Researcher: How does a protein hold on to a patch that is mostly oily, built from aromatic, leucine and methionine side chains, but edged with acids and a few bases? Greasy side chains suit the middle, yet the rim wants polar partners, and a group that suits one can spoil the other. The target here is a bacterial FAS1-like dehydratase domain-containing protein, and the starting binder is a nanobody.
Target sequence: MSDADVAAKPVGLFDRSTKGLALPTVSVEVERGRIRFFAKALGESDPIHSDIAAAHAAGYPDLPAPPSFFMAIEAMADEERARLGQPSLVALLKCDFRRLLHGDESYAYHGLVFAGDALQLDTRIIDFYEKKGGLMEFVTIESSVSHAERGTLITATRTLLHRLG
Starting binder sequence: EVQLVESGGGQVETGGSLRLSCQASGSVSLIFLMAWFRQRPGKEREFVATIMSSDGSTTYGSSVKGRFTISRDNAKSTVYLQMNSLKPEDTAVYYCYALLFFFSSWGQGTQVTVSS

Computed backbone of the complex, before any changes:
Amino acid sequence: MSDADVAAKPVGLFDRSTKGLALPTVSVEVERGRIRFFAKALGESDPIHSDIAAAHAAGYPDLPAPPSFFMAIEAMADEERARLGQPSLVALLKCDFRRLLHGDESYAYHGLVFAGDALQLDTRIIDFYEKKGGLMEFVTIESSVSHAERGTLITATRTLLHRLG
Amino acid sequence: EVQLVESGGGQVETGGSLRLSCQASGSVSLIFLMAWFRQRPGKEREFVATIMSSDGSTTYGSSVKGRFTISRDNAKSTVYLQMNSLKPEDTAVYYCYALLFFFSSWGQGTQVTVSS
């Protein structure tokens, strides 16, 4: 597609020069309180997520995190990035919060997360694309959560988009 | 990012009522849920109530269920916590919280004091 062919579409806002950029690895420690909060906030009633005796009886070493706990890990990692003076993902992408929307999500779970885990979060900006004749621009973001001894526990692929029309 | 401003705290007698407000500004369209937490003297911060952005469904901590109600006004980007039948053990700093897909935000907190 030539530059002349794209002249009619809206100007994109994402910083596309960040394609392929990996954010610095961030380490977080999973606290029982975070697991208990997240389970309660999402309406998870299973006592394995809040009662240590129930978790032990189910064969777990500590409270297992509920599904979708990746969001809590990411929030903790963002807090740590800010403490370290590192730029946030949204700052690197030059997101415009007036136009920014959340797109598709895909998660693969390779193992459970438990209270007491020390985890590493790695995030990479994968690619940019457009839909609706350039009225919507997308960025694909890939993340992984790993444990030093148990390896990769969660992989996530998510999109953010700007509505440019 | 999202900024959260709480208001409505104060002193009230046992059995009384109080309504907290939390106004959100900034990238409010990215908010996945909003919640109230509280920190009682000498205790860790604990969950009080949530409201989901998608469908408005709510969840409550066991100690407040039936007494507290979380609600929202989308036109004002504001979430409320109606606190009824207040007890001295409800004395705490109450925090508004927003969880987004890539980060979270906390309010500064508002003091609620329930006197005997």

Modeller: One caution first: a computer model's estimate of interface quality is behind each verdict on binding, and the structures are modelled too, so nothing here is measured. On the target, F37, F38, L42, M71 and L89 supply much of the grease, while E74, D78, E79 and E105 bring negative charge and R34 and K40 positive charge. The binder meets them mainly through its three CDR loops, with CDR3 supplying a run of hydrophobic residues from L99 to F103.

Researcher: Start in CDR1. What does the F32Y mutation do?

Modeller: The modelled interface deteriorates. In the parent sequence, binder F32 packs against L42 and M71 of the target. The model can't place Y32 with any confidence. A likely reason is that tyrosine adds a polar hydroxyl where the neighbors are purely greasy. F32 stays.

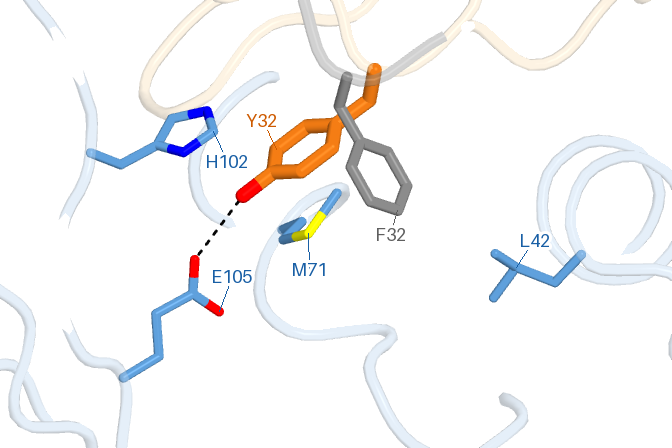
Close-up of F32Y, with the old side chain in gray, the new one in orange and target residues L42, M71, H102 and E105 in blue. In every panel, a dashed line is a polar contact in that particular model; some don't hold up in repeat predictions, and the text doesn't count them.

Researcher: The same kind of swap can be made in CDR3. How does F101Y fare?

Modeller: This variant outperforms the parent sequence in silico, so Y101 is carried forward. The ring keeps its packing on the target's M71 and H102, and binder T59, in CDR2, now packs on K40. Since H102 is itself polar, the added hydroxyl is probably easier to accommodate here than at position 32.

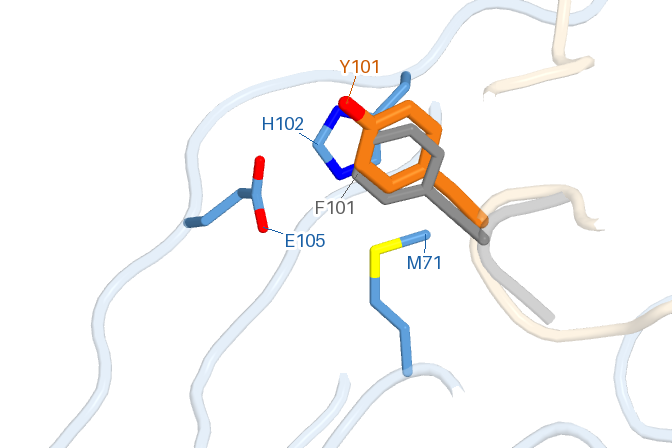
Close-up of F101Y, with target residues M71, H102 and E105 drawn.

Researcher: Next, the far end of CDR3: S104G, on the parent that now has Y101.

Modeller: Computed binding goes down sharply. The serine hydrogen-bonds to the target's E79, whereas G104 has no dependable position in the model. Glycine has no side chain with which to answer that acid, which plausibly accounts for some of the loss. The parent sequence keeps S104.

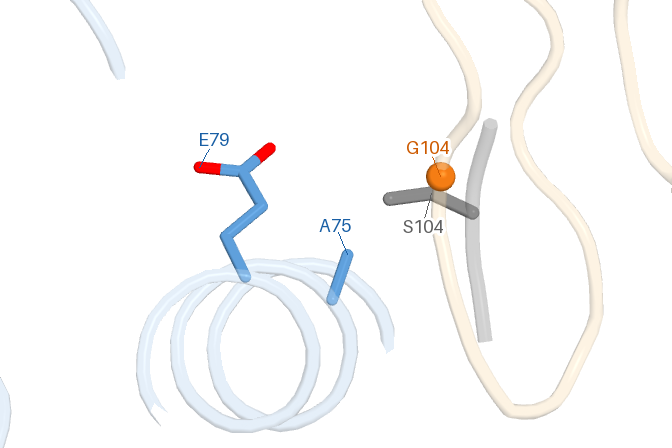
Close-up of S104G, with target residues A75 and E79 drawn.

Researcher: And L99V, at the start of that hydrophobic run?

Modeller: Strongly disfavored by the calculation. L99 packs on F38 and M71 of the target, and the model offers no reliable placement for V99. Valine is a carbon shorter, so it may fill this greasy spot too poorly. Leucine remains.

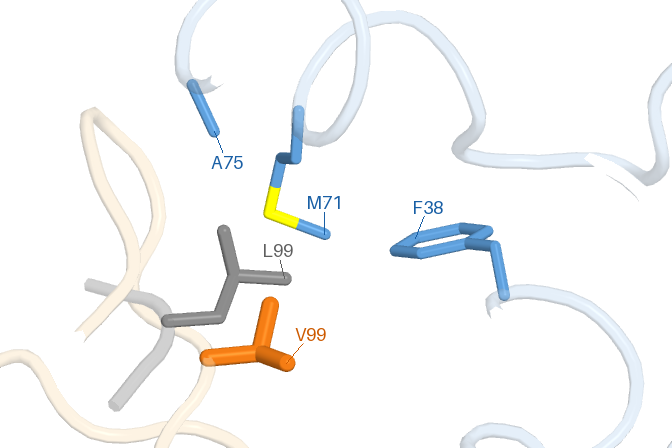
Close-up of L99V, with target residues F38, M71 and A75 drawn.

Researcher: Isoleucine is branched like valine but has as many carbons as leucine. What about L99I?

Modeller: Predicted affinity rises by a large margin, and I99 joins Y101 in the parent sequence. I99 still packs on the target's F38 and M71 and also reaches A75. Around it, Y97 gains a hydrogen bond to R34, while S104 packs on A75 and adds a backbone hydrogen bond to D78. F32 gives up its packing on L42. Set beside the valine result, this suggests the site wants a side chain of full leucine size, and accepts the branched shape.

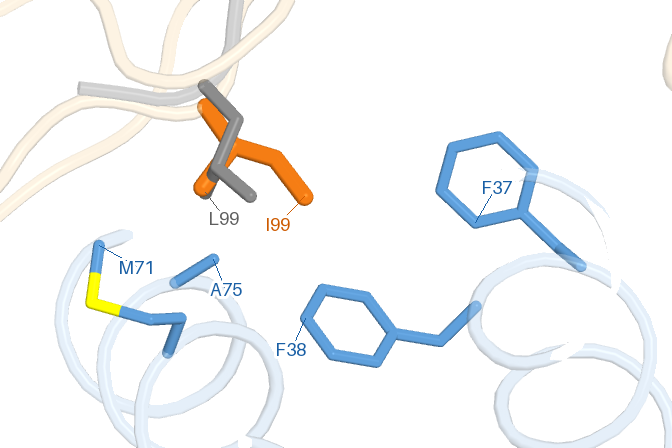
Close-up of L99I, with target residues F37, F38, M71 and A75 drawn.

Researcher: Now a pair: T59V in CDR2 with Y101K in CDR3. Lysine would put a positive charge near the target's acids.

Modeller: Far worse in the prediction. In the parent sequence, the T59 side chain hydrogen-bonds to the backbone of K40 and packs on that residue. Y101 packs on M71, H102 and E105, and hydrogen-bonds to E105. Neither V59 nor K101 settles into a trustworthy position. Valine can't form a side-chain hydrogen bond and lysine has no aromatic ring, so either change could be costly; the pair doesn't show which matters more. Both are dropped.

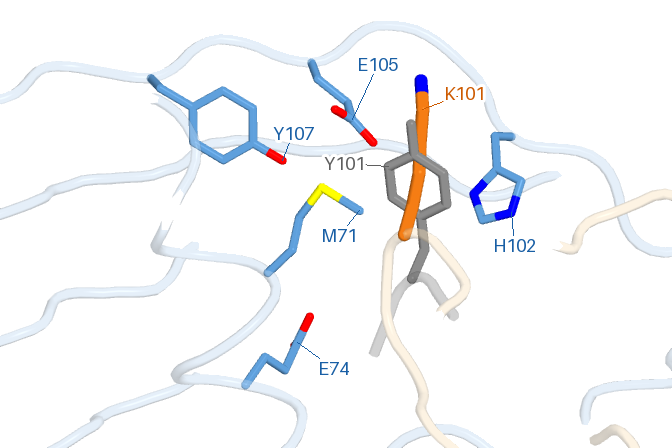
Close-up of Y101K, with target residues M71, E74, H102, E105 and Y107 drawn.

Researcher: Another pair, both in CDR2: T50Y and M52P.

Modeller: The modelled interface deteriorates badly. T50 packs on the target's F37 and A41, and M52 only grazes A41 and L42. Neither replacement has a confident position. Tyrosine is much bulkier than threonine, which may be too much for that spot, but with proline arriving at the same time the blame can't be divided. The parent sequence is unchanged.

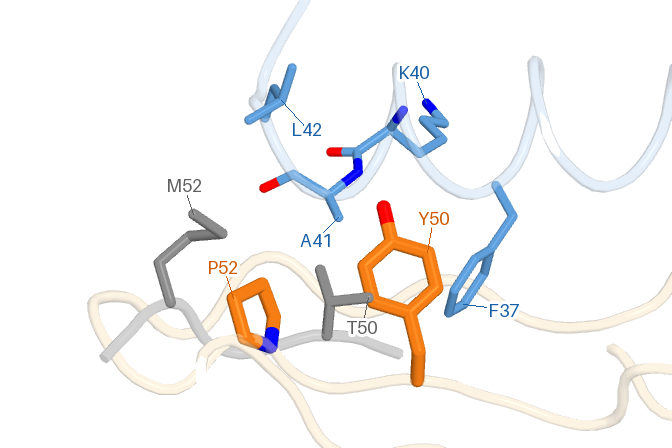
Close-up of T50Y and M52P, with target residues F37, K40, A41 and L42 drawn.

Researcher: S104 has new contacts since L99I came in. Does S104G look any different on this parent?

Modeller: It underperforms in silico, again by a wide margin. S104 now packs on A75, hydrogen-bonds to E79 and makes a backbone hydrogen bond to D78. G104 keeps only a faint touch on A75. Losing the side chain explains the missing bond to E79, but the backbone bond to D78 goes as well, so the loop has probably shifted. Serine stays.

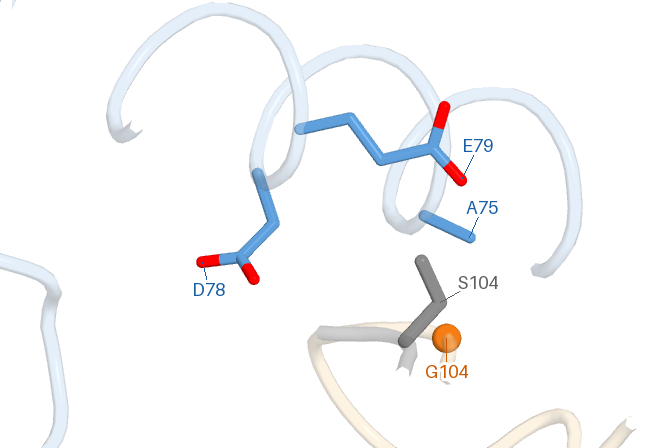
Close-up of S104G on the later parent, with target residues A75, D78 and E79 drawn.

Researcher: Back to CDR2, with one mutation alone: T50N.

Modeller: Predicted affinity falls steeply. The N50 side chain does hydrogen-bond to the backbone of the target's A41, but the packing on F37 and A41 disappears, and so does the backbone hydrogen bond from binder Y60 to K40. Asparagine is more polar than threonine, so it is probably a weaker partner for an aromatic ring and a methyl group. One new hydrogen bond doesn't make up the difference, and T50 is kept.

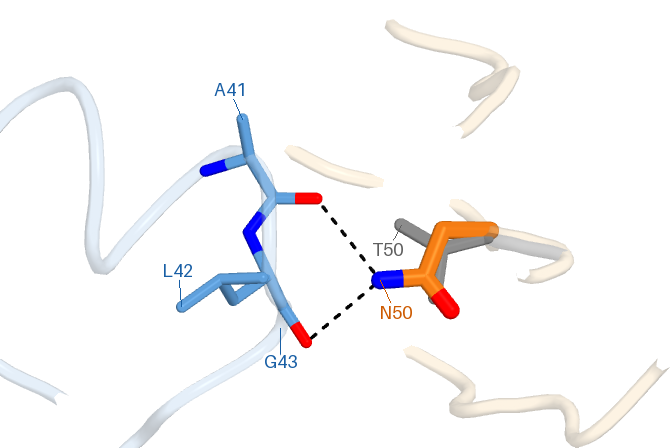
Close-up of T50N, with the old binder laid onto the new pose and target residues A41, L42 and G43 drawn.

Researcher: Then F103I together with S104N, neighbors in CDR3.

Modeller: Heavily disfavored by the calculation. F103 packs on D78 and V90 of the target, and S104 has the contacts to A75, D78 and E79 already described. The model is unsure where either new side chain goes. Isoleucine lacks the aromatic ring and asparagine is larger than serine, but nothing here separates the two effects. The parent sequence retains F103 and S104.

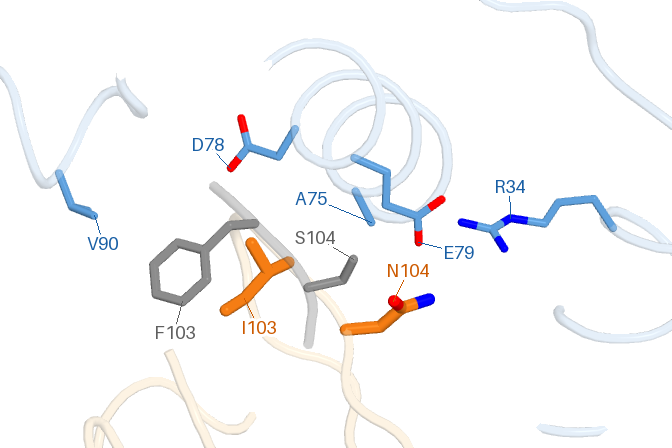
Close-up of S104N and F103I, with target residues R34, A75, D78, E79 and V90 drawn.

Researcher: What if a small CDR1 residue becomes a large aromatic one, as in A35F?

Modeller: Computed binding goes down, though less drastically than in several other variants. F35 does gain grease: it packs on the target's F37, as A35 does, and on A41 too, while L33 picks up F38. The cost is polar. Hydrogen bonds from Y60 to K40, Y97 to R34 and S104 to E79 are all lost. The added bulk probably disturbs the fit around it, so A35 remains.

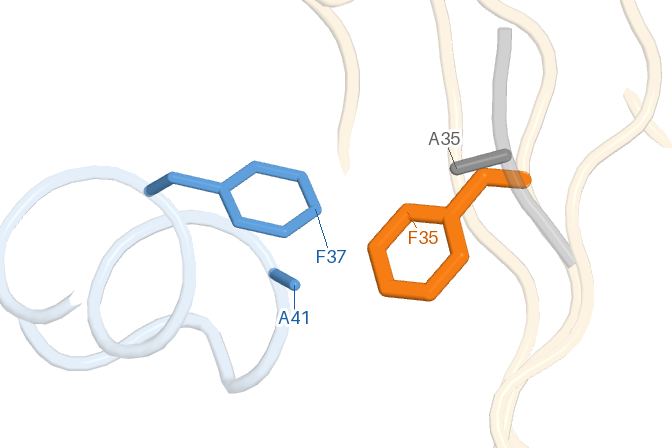
Close-up of A35F, with target residues F37 and A41 drawn.

Researcher: If packing matters at position 50, how does a greasy side chain do there, with T50I?

Modeller: It is disfavored as well. I50 keeps the packing on the target's F37 and A41, and the one listed loss is the backbone hydrogen bond from Y60 to K40. That explains the drop only in part. Isoleucine, asparagine and tyrosine are all larger than threonine, so limited room is a reasonable guess. T50 holds its place.

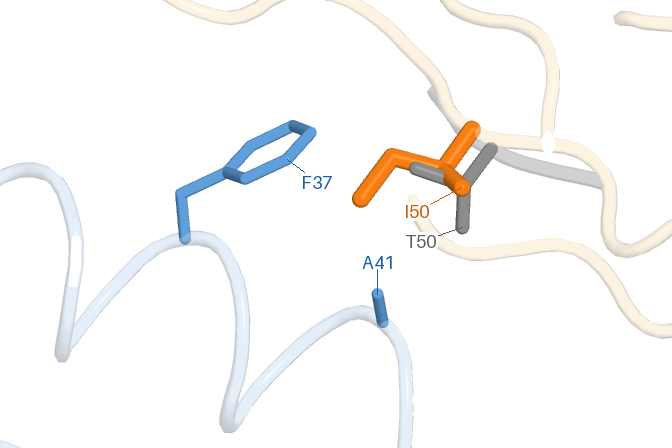
Close-up of T50I, with target residues F37 and A41 drawn.

Researcher: Return to position 32, this time with a small side chain: F32T.

Modeller: The modelled interface deteriorates severely. F32 packs on F38 and M71 of the target in the current parent, and T32 finds no settled position. Threonine is both smaller and more polar, so it has little to offer these greasy neighbors. Phenylalanine stays.

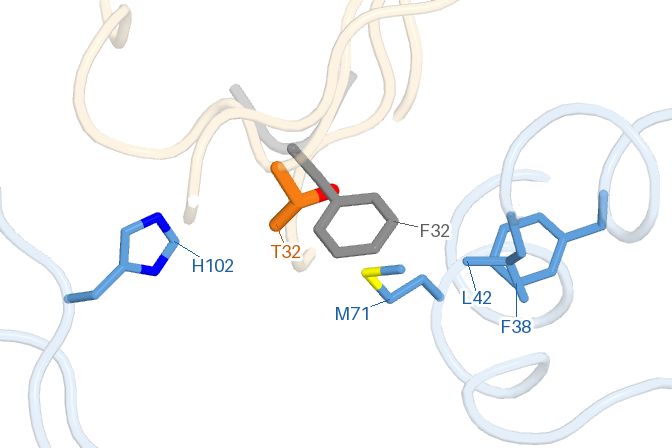
Close-up of F32T, with target residues F38, L42, M71 and H102 drawn.

Researcher: And L33F in CDR1 combined with S57A in CDR2?

Modeller: This pair scores far below the parent sequence. L33 packs on the target's F37, while S57 has no steady contact with the target to lose. Neither F33 nor A57 is placed confidently. The larger ring at position 33 may not fit, though the two mutations were not separated. Neither is kept.

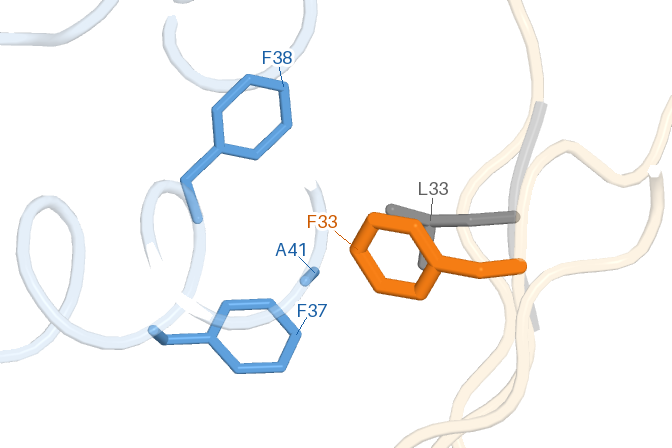
Close-up of L33F, with target residues F37, F38 and A41 drawn.

Researcher: Try S104G once more, now paired with L100G.

Modeller: Here the calculation strongly favors the variant, and both glycines enter the parent sequence. L100 does little more than brush M71, and G100 touches M71 and E74 just as lightly. G104 loses the contacts to A75 and E79 but keeps the backbone hydrogen bond to D78, which S104G alone had lost on this same parent. Y97 now packs on E79, while F103 no longer packs on V90. Glycine is flexible, so the second one may let the loop settle differently. L100G was never tried alone, so the gain belongs to the pair.

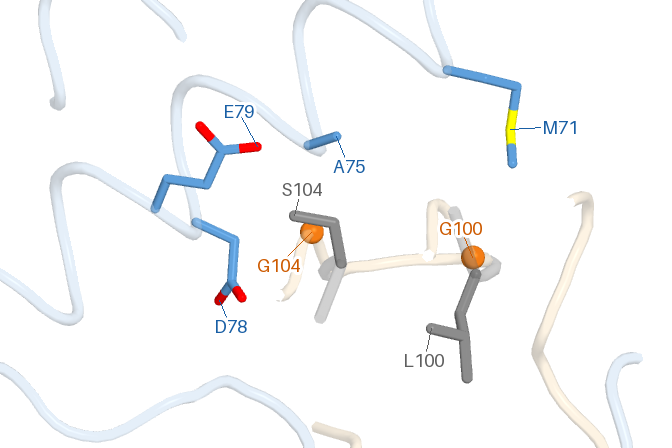
Close-up of S104G and L100G, with target residues M71, A75, D78 and E79 drawn.

Researcher: Which sequence comes out best overall?

Modeller: This last one, with L99I, L100G, F101Y and S104G. It is predicted to be far better than the starting nanobody, with a confidently modelled interface, though whether it really binds is unknown.
Final binder sequence: EVQLVESGGGQVETGGSLRLSCQASGSVSLIFLMAWFRQRPGKEREFVATIMSSDGSTTYGSSVKGRFTISRDNAKSTVYLQMNSLKPEDTAVYYCYAIGYFFGSWGQGTQVTVSS

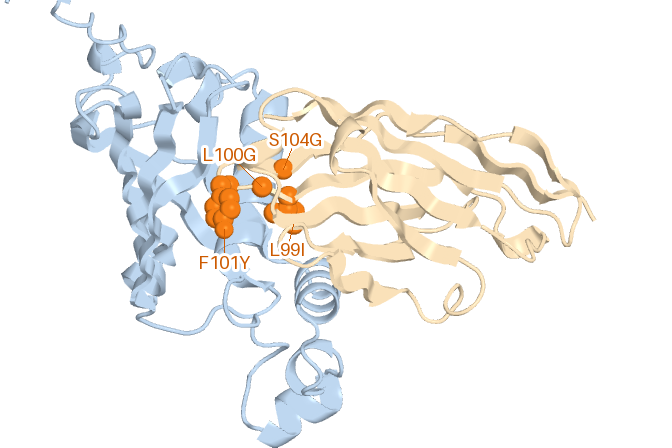
The whole final complex, with the target in pale blue, the binder in pale orange and the side chains that differ from the start as orange spheres.

Researcher: So what does this target want from a binder?

Modeller: The predictions favor a greasy core with polar contacts around it. Position 32 wants phenylalanine, against the target's F38, L42 and M71; a hydroxyl or a small side chain does worse. Position 99 wants isoleucine, with leucine second and valine too short. Position 101 favors tyrosine, whose ring packs on M71 and H102 while it hydrogen-bonds to E105; lysine fails there, though only in company with T59V.

Around the target's F37 and A41, compact residues do best: keep T50 and A35, and be wary of bulk at 33, where the evidence is a paired mutation. Y97 is worth keeping, since in the final model it hydrogen-bonds to both R34 and E79. Position 104 depends on its surroundings: serine is better while L100 is present, and glycine is favored only together with G100. The broader warning is that an extra greasy contact or a single new hydrogen bond is a poor trade if it disturbs the contacts around it.